Q: The target is PemK-like, MazF-like toxin of a type II toxin-antitoxin system: MKKGDIVLVAFPFSDGPVKKLRPAVVLVSEDGYGDVCLSFVTSRLQRRSEFCIVLQTTAKSGLKAPSMVQLNKIVTLHRDHIQGQIGTVGMAEIQSIDAMLLEMFQL

The starting minibinder is: MDEELKKLLKKVKKRAKKMSKQEISLLLHIILERFPDDEEAKKIIEKFESKGLDIFSHADKLLKEFEKAIKQ

Predicted complex (target, then binder):
Amino acid sequence: MKKGDIVLVAFPFSDGPVKKLRPAVVLVSEDGYGDVCLSFVTSRLQRRSEFCIVLQTTAKSGLKAPSMVQLNKIVTLHRDHIQGQIGTVGMAEIQSIDAMLLEMFQL
Amino acid sequence: MDEELKKLLKKVKKRAKKMSKQEISLLLHIILERFPDDEEAKKIIEKFESKGLDIFSHADKLLKEFEKAIKQ
């Protein structure tokens, strides 16, 4: 698992035995470290904000519909919440993500 | 230490009061990834981690260590 991977996250929902899987882009991951920094992916493009990056629907990404990563919604979770990998973003998308993160923090 | 790296680290330190530890960690990872061959930065990180500290949990302390090195 590395930066730019698109993974399925079992995000806990408080009320039942069934957890929903949500796609997310890995922002930070270190071998031998339990926590992973992620940003969730959504196909609800009507919710686009200033800090969203549109992701390509390619064979590498595994995304089936136009989607975006919401960089203003970052979460750190233990990697046990990750149920699998569906693909990876491209190099241009990684560069856009990093540039947006630096801009968000005025660097 | 690379001058651009110093500049970016100073900016992060300046804004750190308004950021969470997770946000500082994310920015440090992005910045340091751009300077993978900076030997002084590598030594600082190695020393930091040898004390049982890590970037995810102790990003604010790592930033202080970089600040000390820059003052020298």

A: All structures and binding outcomes here are computed predictions, untested by experiment.

Q: The first design combines E23D, L27Q and I30T. Binder E23 touches target F105, binder L27 touches target F105 and L107, and binder I30 touches target D98, L101 and L102. Does it retain, exceed or fall short of its parent's binding?

A: It is predicted to fall far short, with no reliable pose. Putting polar side chains against a largely hydrophobic patch is a likely cause, but no single substitution can be blamed.

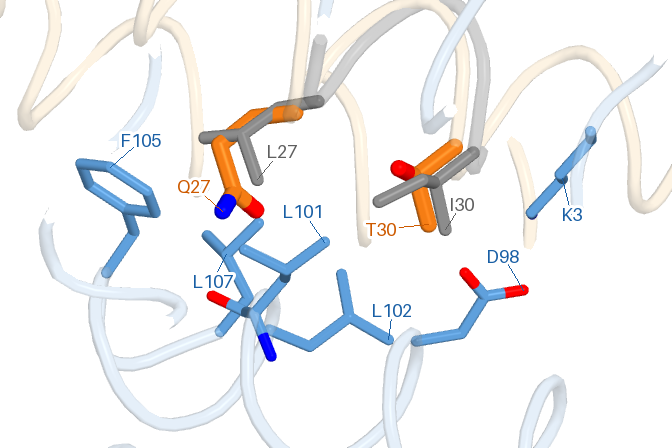
I30T and L27Q, laid onto the parent's pose near target L101, L102, F105 and L107, with old side chains gray, new ones orange and target residues blue. The close-ups each come from a single predicted structure, whose polar contacts are dashed; the discussion ignores those that don't recur across predictions.

Q: What is the expected effect of E23M, replacing the glutamate against target F105?

A: Essentially none is expected. Methionine also rests on F105, and binder F56 picks up target T76. The charge seems dispensable, and the parent stays.

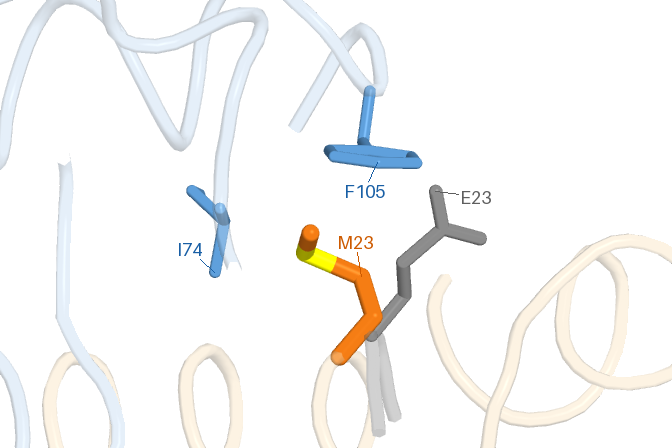
E23M beside target I74 and F105.

Q: Binder L26, in helix 2, sits against target L27, V28 and L101. How would binding shift with L26Y?

A: It would likely weaken, and no dependable pose emerges. Tyrosine may be too bulky or polar for this hydrophobic spot.

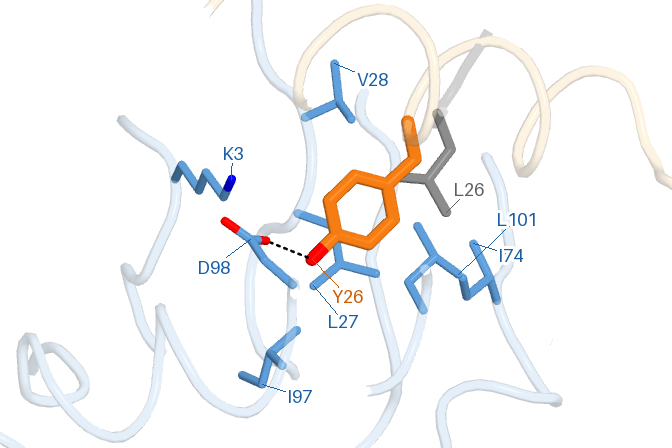
L26Y with target L27, V28 and L101.

Q: Binder F56, in helix 4, contacts target V28 and Y33. Is F56L expected to enhance or reduce affinity?

A: It is expected to enhance it, and becomes the parent. Leucine lies against target D35 and V36, while the backbones of binder I55 and L56 hydrogen-bond to target E30. The smaller side chain probably lets this helix settle against E30.

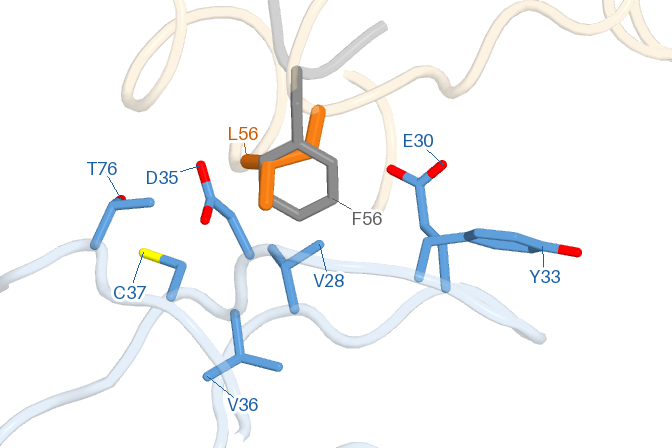
F56L among target E30, Y33, D35 and V36.

Q: Does I30V, trimming the isoleucine on target D98, L101 and L102, retain the new parent's binding?

A: It retains it in the prediction, but is not adopted. Valine loses target L101, which binder L27 picks up, perhaps compensating.

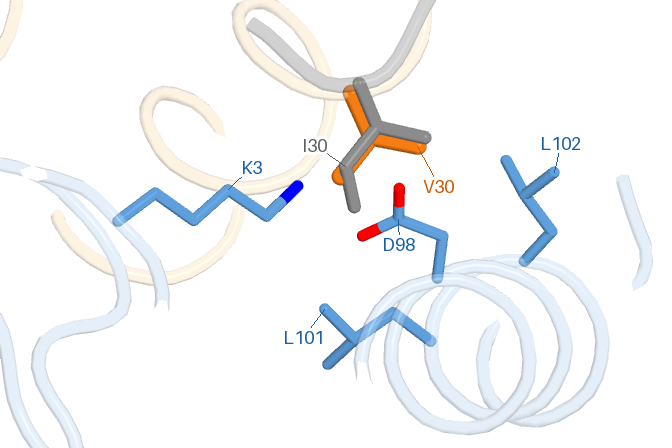
I30V facing target D98, L101 and L102.

Q: Binder K11, in helix 1, leans on target L107. What should K11Y do?

A: It is expected to diminish binding greatly. Tyrosine hydrogen-bonds to the backbone of target F105 and Q106, but binder R15 loses its bond to F105, and binder V12 leaves target L107. The ring seems to displace useful neighbors.

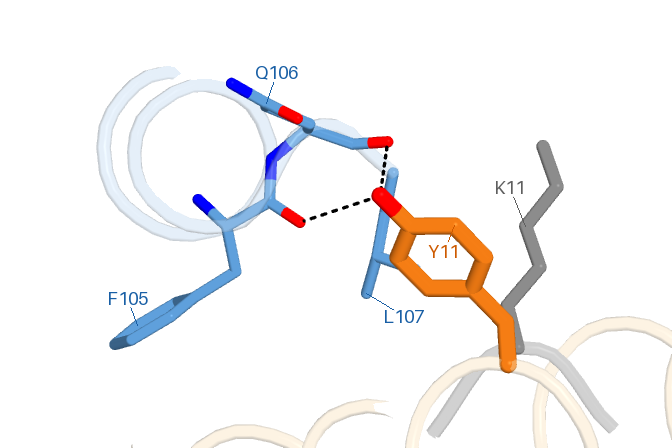
K11Y near target F105, Q106 and L107.

Q: How would binding shift with E23S, shortening the side chain on target F105?

A: It would probably not shift, so glutamate stays. Serine still reaches F105, suggesting that this contact needs little length.

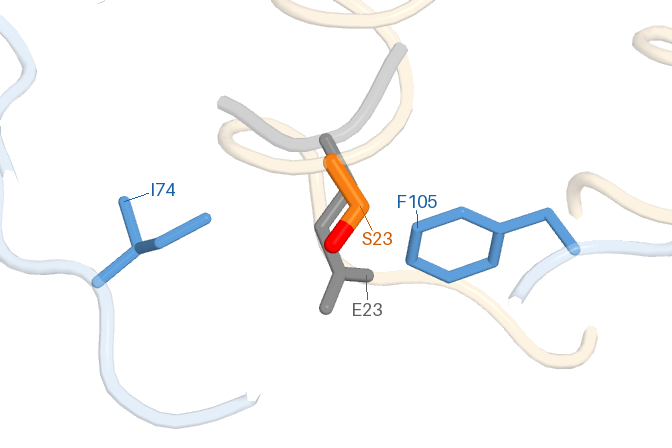
E23S beside target I74 and F105.

Q: In this parent, binder S57 in helix 4 has no consistent partner. Is S57R likely to enhance or reduce affinity?

A: It is expected to enhance it, and is carried forward. Arginine lies against target Y33 and forms a salt bridge with target D35. Its reach and positive charge plausibly suit this aromatic and acidic loop.

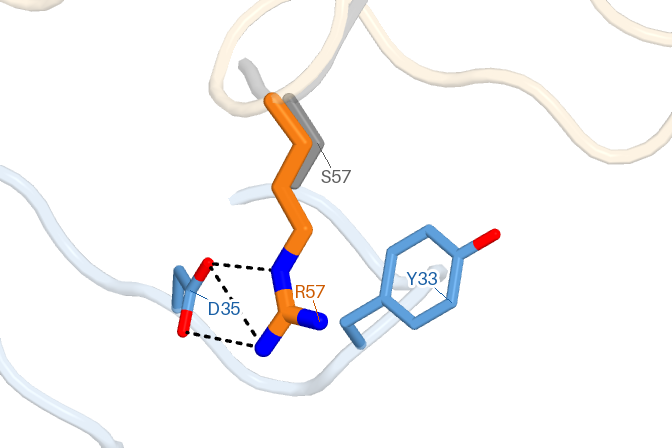
S57R with target Y33 and D35.

Q: Next come Q22E, L27A and D54T together. Binder Q22 contacts target C37, I74 and V75, and hydrogen-bonds to I74 and T76. Binder L27 touches target L102, F105 and L107, and binder loop residue D54 touches target E30 and Y33. Does this match, exceed or trail the parent?

A: Its predicted binding exceeds the parent's, and all three are kept. E22 retains the hydrogen bonds to target T76, A27 only grazes the old patch, and T54 hydrogen-bonds to target E30. Removing the repulsion between D54 and E30 may help, though this design cannot apportion credit.

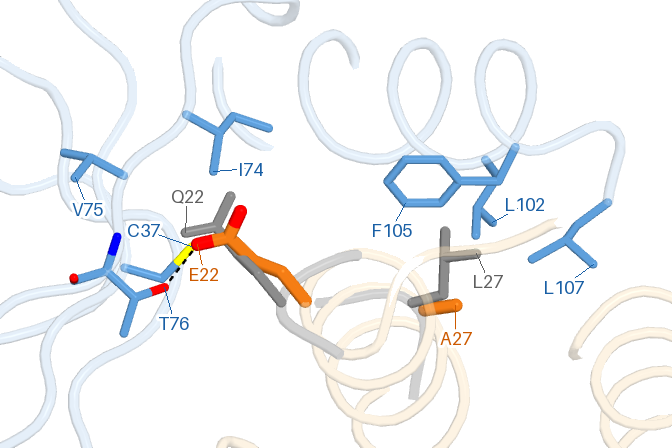
Q22E and L27A with target I74, T76, L102 and F105.

Q: What is the expected effect of K11R, at the lysine on target L107?

A: No real effect is expected, and lysine stays. Arginine keeps that contact, presumably because it is similarly long and flexible.

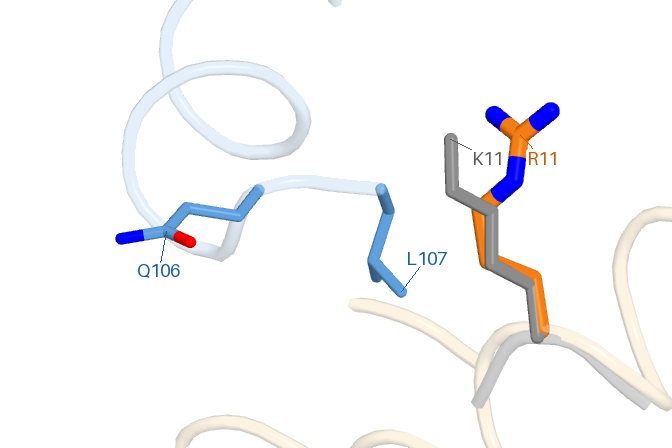
K11R near target Q106 and L107.

Q: How would binding shift with E23L, again opposite target F105?

A: It would likely weaken sharply. Leucine still touches F105, but binder E22 loses target C37 and its bond to the target T76 backbone. Since methionine was tolerated in an earlier parent, hydrophobicity alone is a poor explanation. Leucine's branching or the changed surroundings may matter.

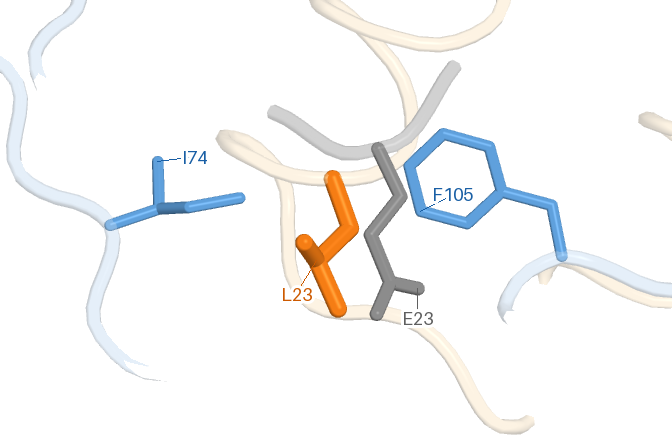
E23L beside target I74 and F105.

Q: Take E23Y, I30V and L56Y together. Binder E23 touches target F105, binder I30 touches target D98, L101 and L102, and binder L56 touches target V28, E30 and D35. Enhancing or reducing?

A: It is expected to be strongly reducing. Both tyrosines add hydrogen bonds to the target backbone, but V30 keeps only target L102, and binder E22 loses its bonds to target T76. The rings may crowd the interface, though their effects are not separated.

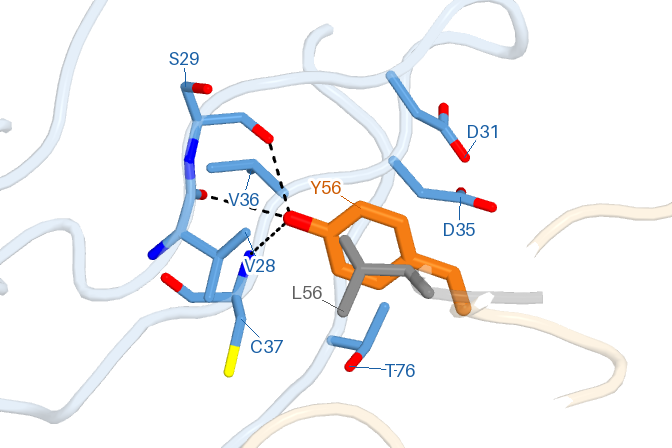
L56Y among target V28, S29, D35 and C37.

Q: Binder R57 engages target Y33 and D35. Does the reversal R57S retain the parent's binding?

A: It is predicted to fall far short. Serine finds no lasting partner, and binder H58 also loses target Y33, supporting the idea that arginine anchors this loop.

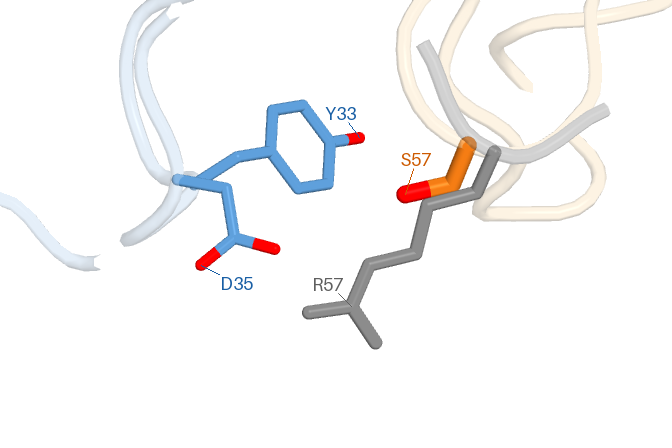
R57S with target Y33 and D35.

Q: What should L56D do, replacing the leucine on target V28, E30 and D35?

A: It is expected to diminish binding greatly. Aspartate gives up that packing and sits near target D31, where like charges probably repel.

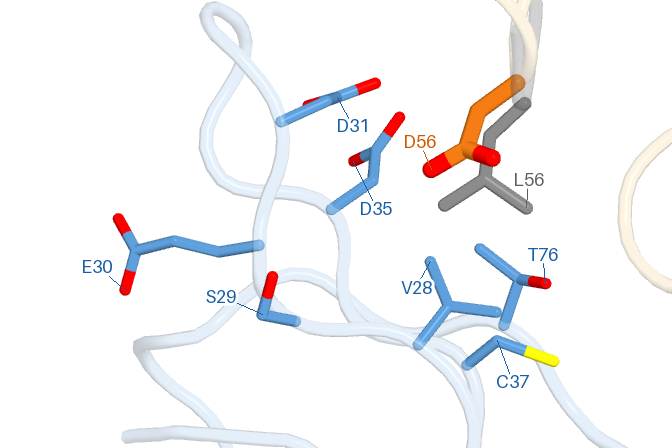
L56D near target E30, D31 and D35.

Q: Binder R34, in helix 2, just brushes target L102. How would binding shift with R34I?

A: It would likely weaken. Isoleucine makes no consistent contact, and binder E22 loses target C37 and I74. The local contacts do not explain this.

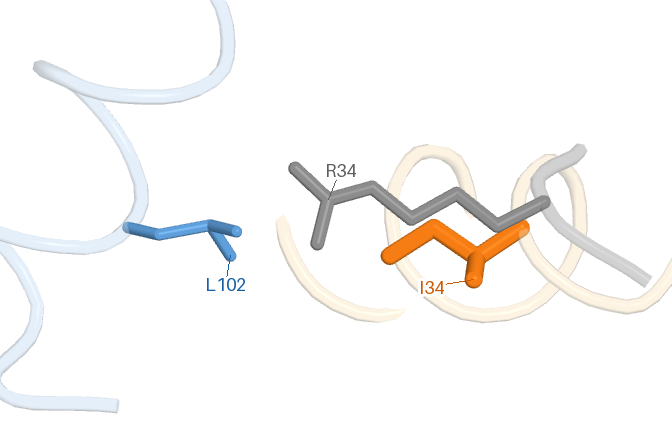
R34I near target L102.

Q: Consider L26H, A27L and H29M. Binder L26 contacts target L27, C37, I74 and F105, binder A27 grazes target L102, F105 and L107, and binder H29 touches target V28 and hydrogen-bonds to target E30. Enhancing or reducing?

A: It is expected to be strongly reducing. H26 lies on target L27, V28 and L101, the new leucine packs more fully, and M29 keeps only V28. Binder positions 29, 54, 55 and 56 all lose hydrogen bonds to target E30, a plausible cost that cannot be assigned to one substitution.

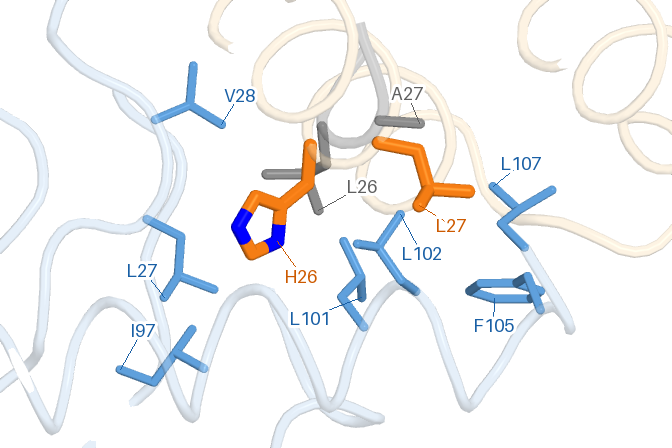
L26H and A27L with target L27, V28, L101 and F105.

Q: Does A27L alone, at the alanine skimming target L102, F105 and L107, retain the parent's binding?

A: It falls far short in the prediction. Leucine packs against all three, yet binder E22 loses its hydrogen bonds to target T76. In this parent, a small residue probably lets helix 2 sit where those bonds can form.

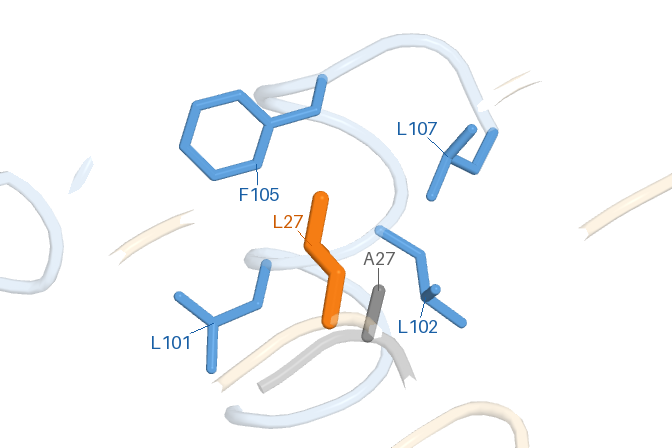
A27L facing target L102, F105 and L107.

Q: Binder R15, in helix 1, hydrogen-bonds to the target F105 backbone and touches target Q106 and L107. What is expected of R15K?

A: No appreciable effect is expected, and arginine stays. Lysine only brushes those residues, so the hydrogen bond appears dispensable.

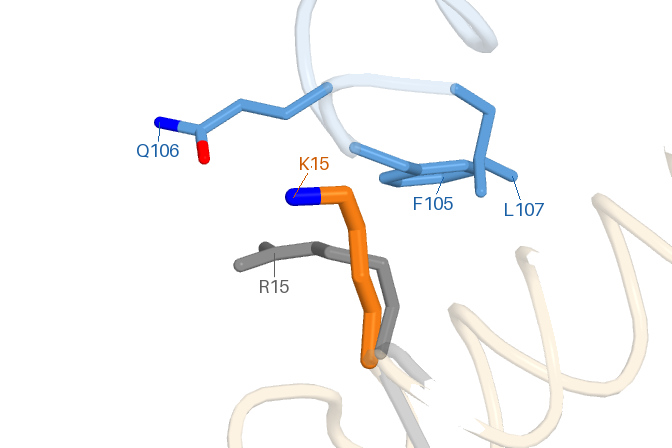
R15K near target F105, Q106 and L107.

Q: How would binding shift with K11V, R15K and R34F? Binder K11 touches target L107, binder R15 spans target F105 to L107, and binder R34 grazes target L102.

A: It would likely weaken sharply. V11 keeps target L107, K15 hydrogen-bonds to target Q106, and F34 rests on target L102, but the binder moves and its E22 loses the bonds to target T76. R15K alone is tolerated, which points to the other substitutions or the combination.

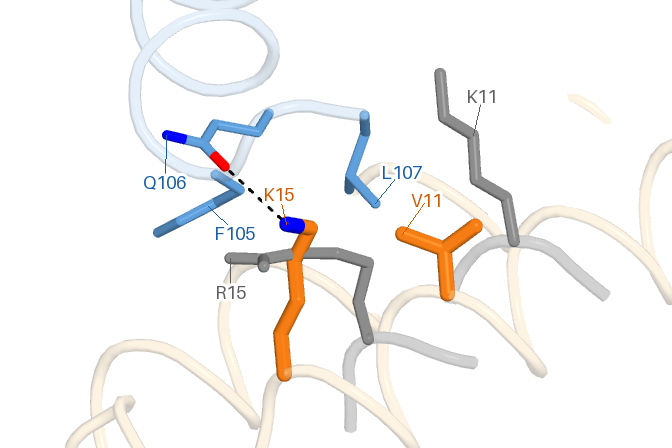
R15K and K11V near target F105, Q106 and L107.

Q: Which design is best overall?

A: The one carrying Q22E, L27A, D54T, F56L and S57R, predicted to bind far better than the start, with a confidently modelled interface: MDEELKKLLKKVKKRAKKMSKEEISLALHIILERFPDDEEAKKIIEKFESKGLTILRHADKLLKEFEKAIKQ

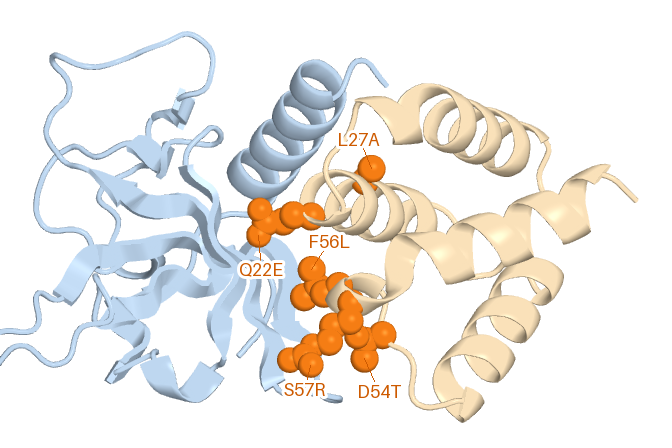
The final complex, target pale blue and binder pale orange, with side chains that differ from the start as orange spheres.

Q: What does this target want from a binder?

A: Along binder helix 2, the predictions favor aliphatic side chains at 26 and 30 against the target's hydrophobic surface, a small alanine at 27, and E22 hydrogen-bonding to target T76. At the target's acidic loop, they favor leucine at binder 56, arginine at 57 for target Y33 and D35, and hydrogen bonds to target E30 from binder H29, T54 and the backbone at 55 and 56. Lysine or arginine serves at binder 11 and 15.

They disfavor tyrosine at binder 11 or 26, leucine at 23 or 27, isoleucine at 34 and aspartate at 56. Extra contacts tend not to pay when they come at the cost of the hydrogen bonds to target T76 or E30.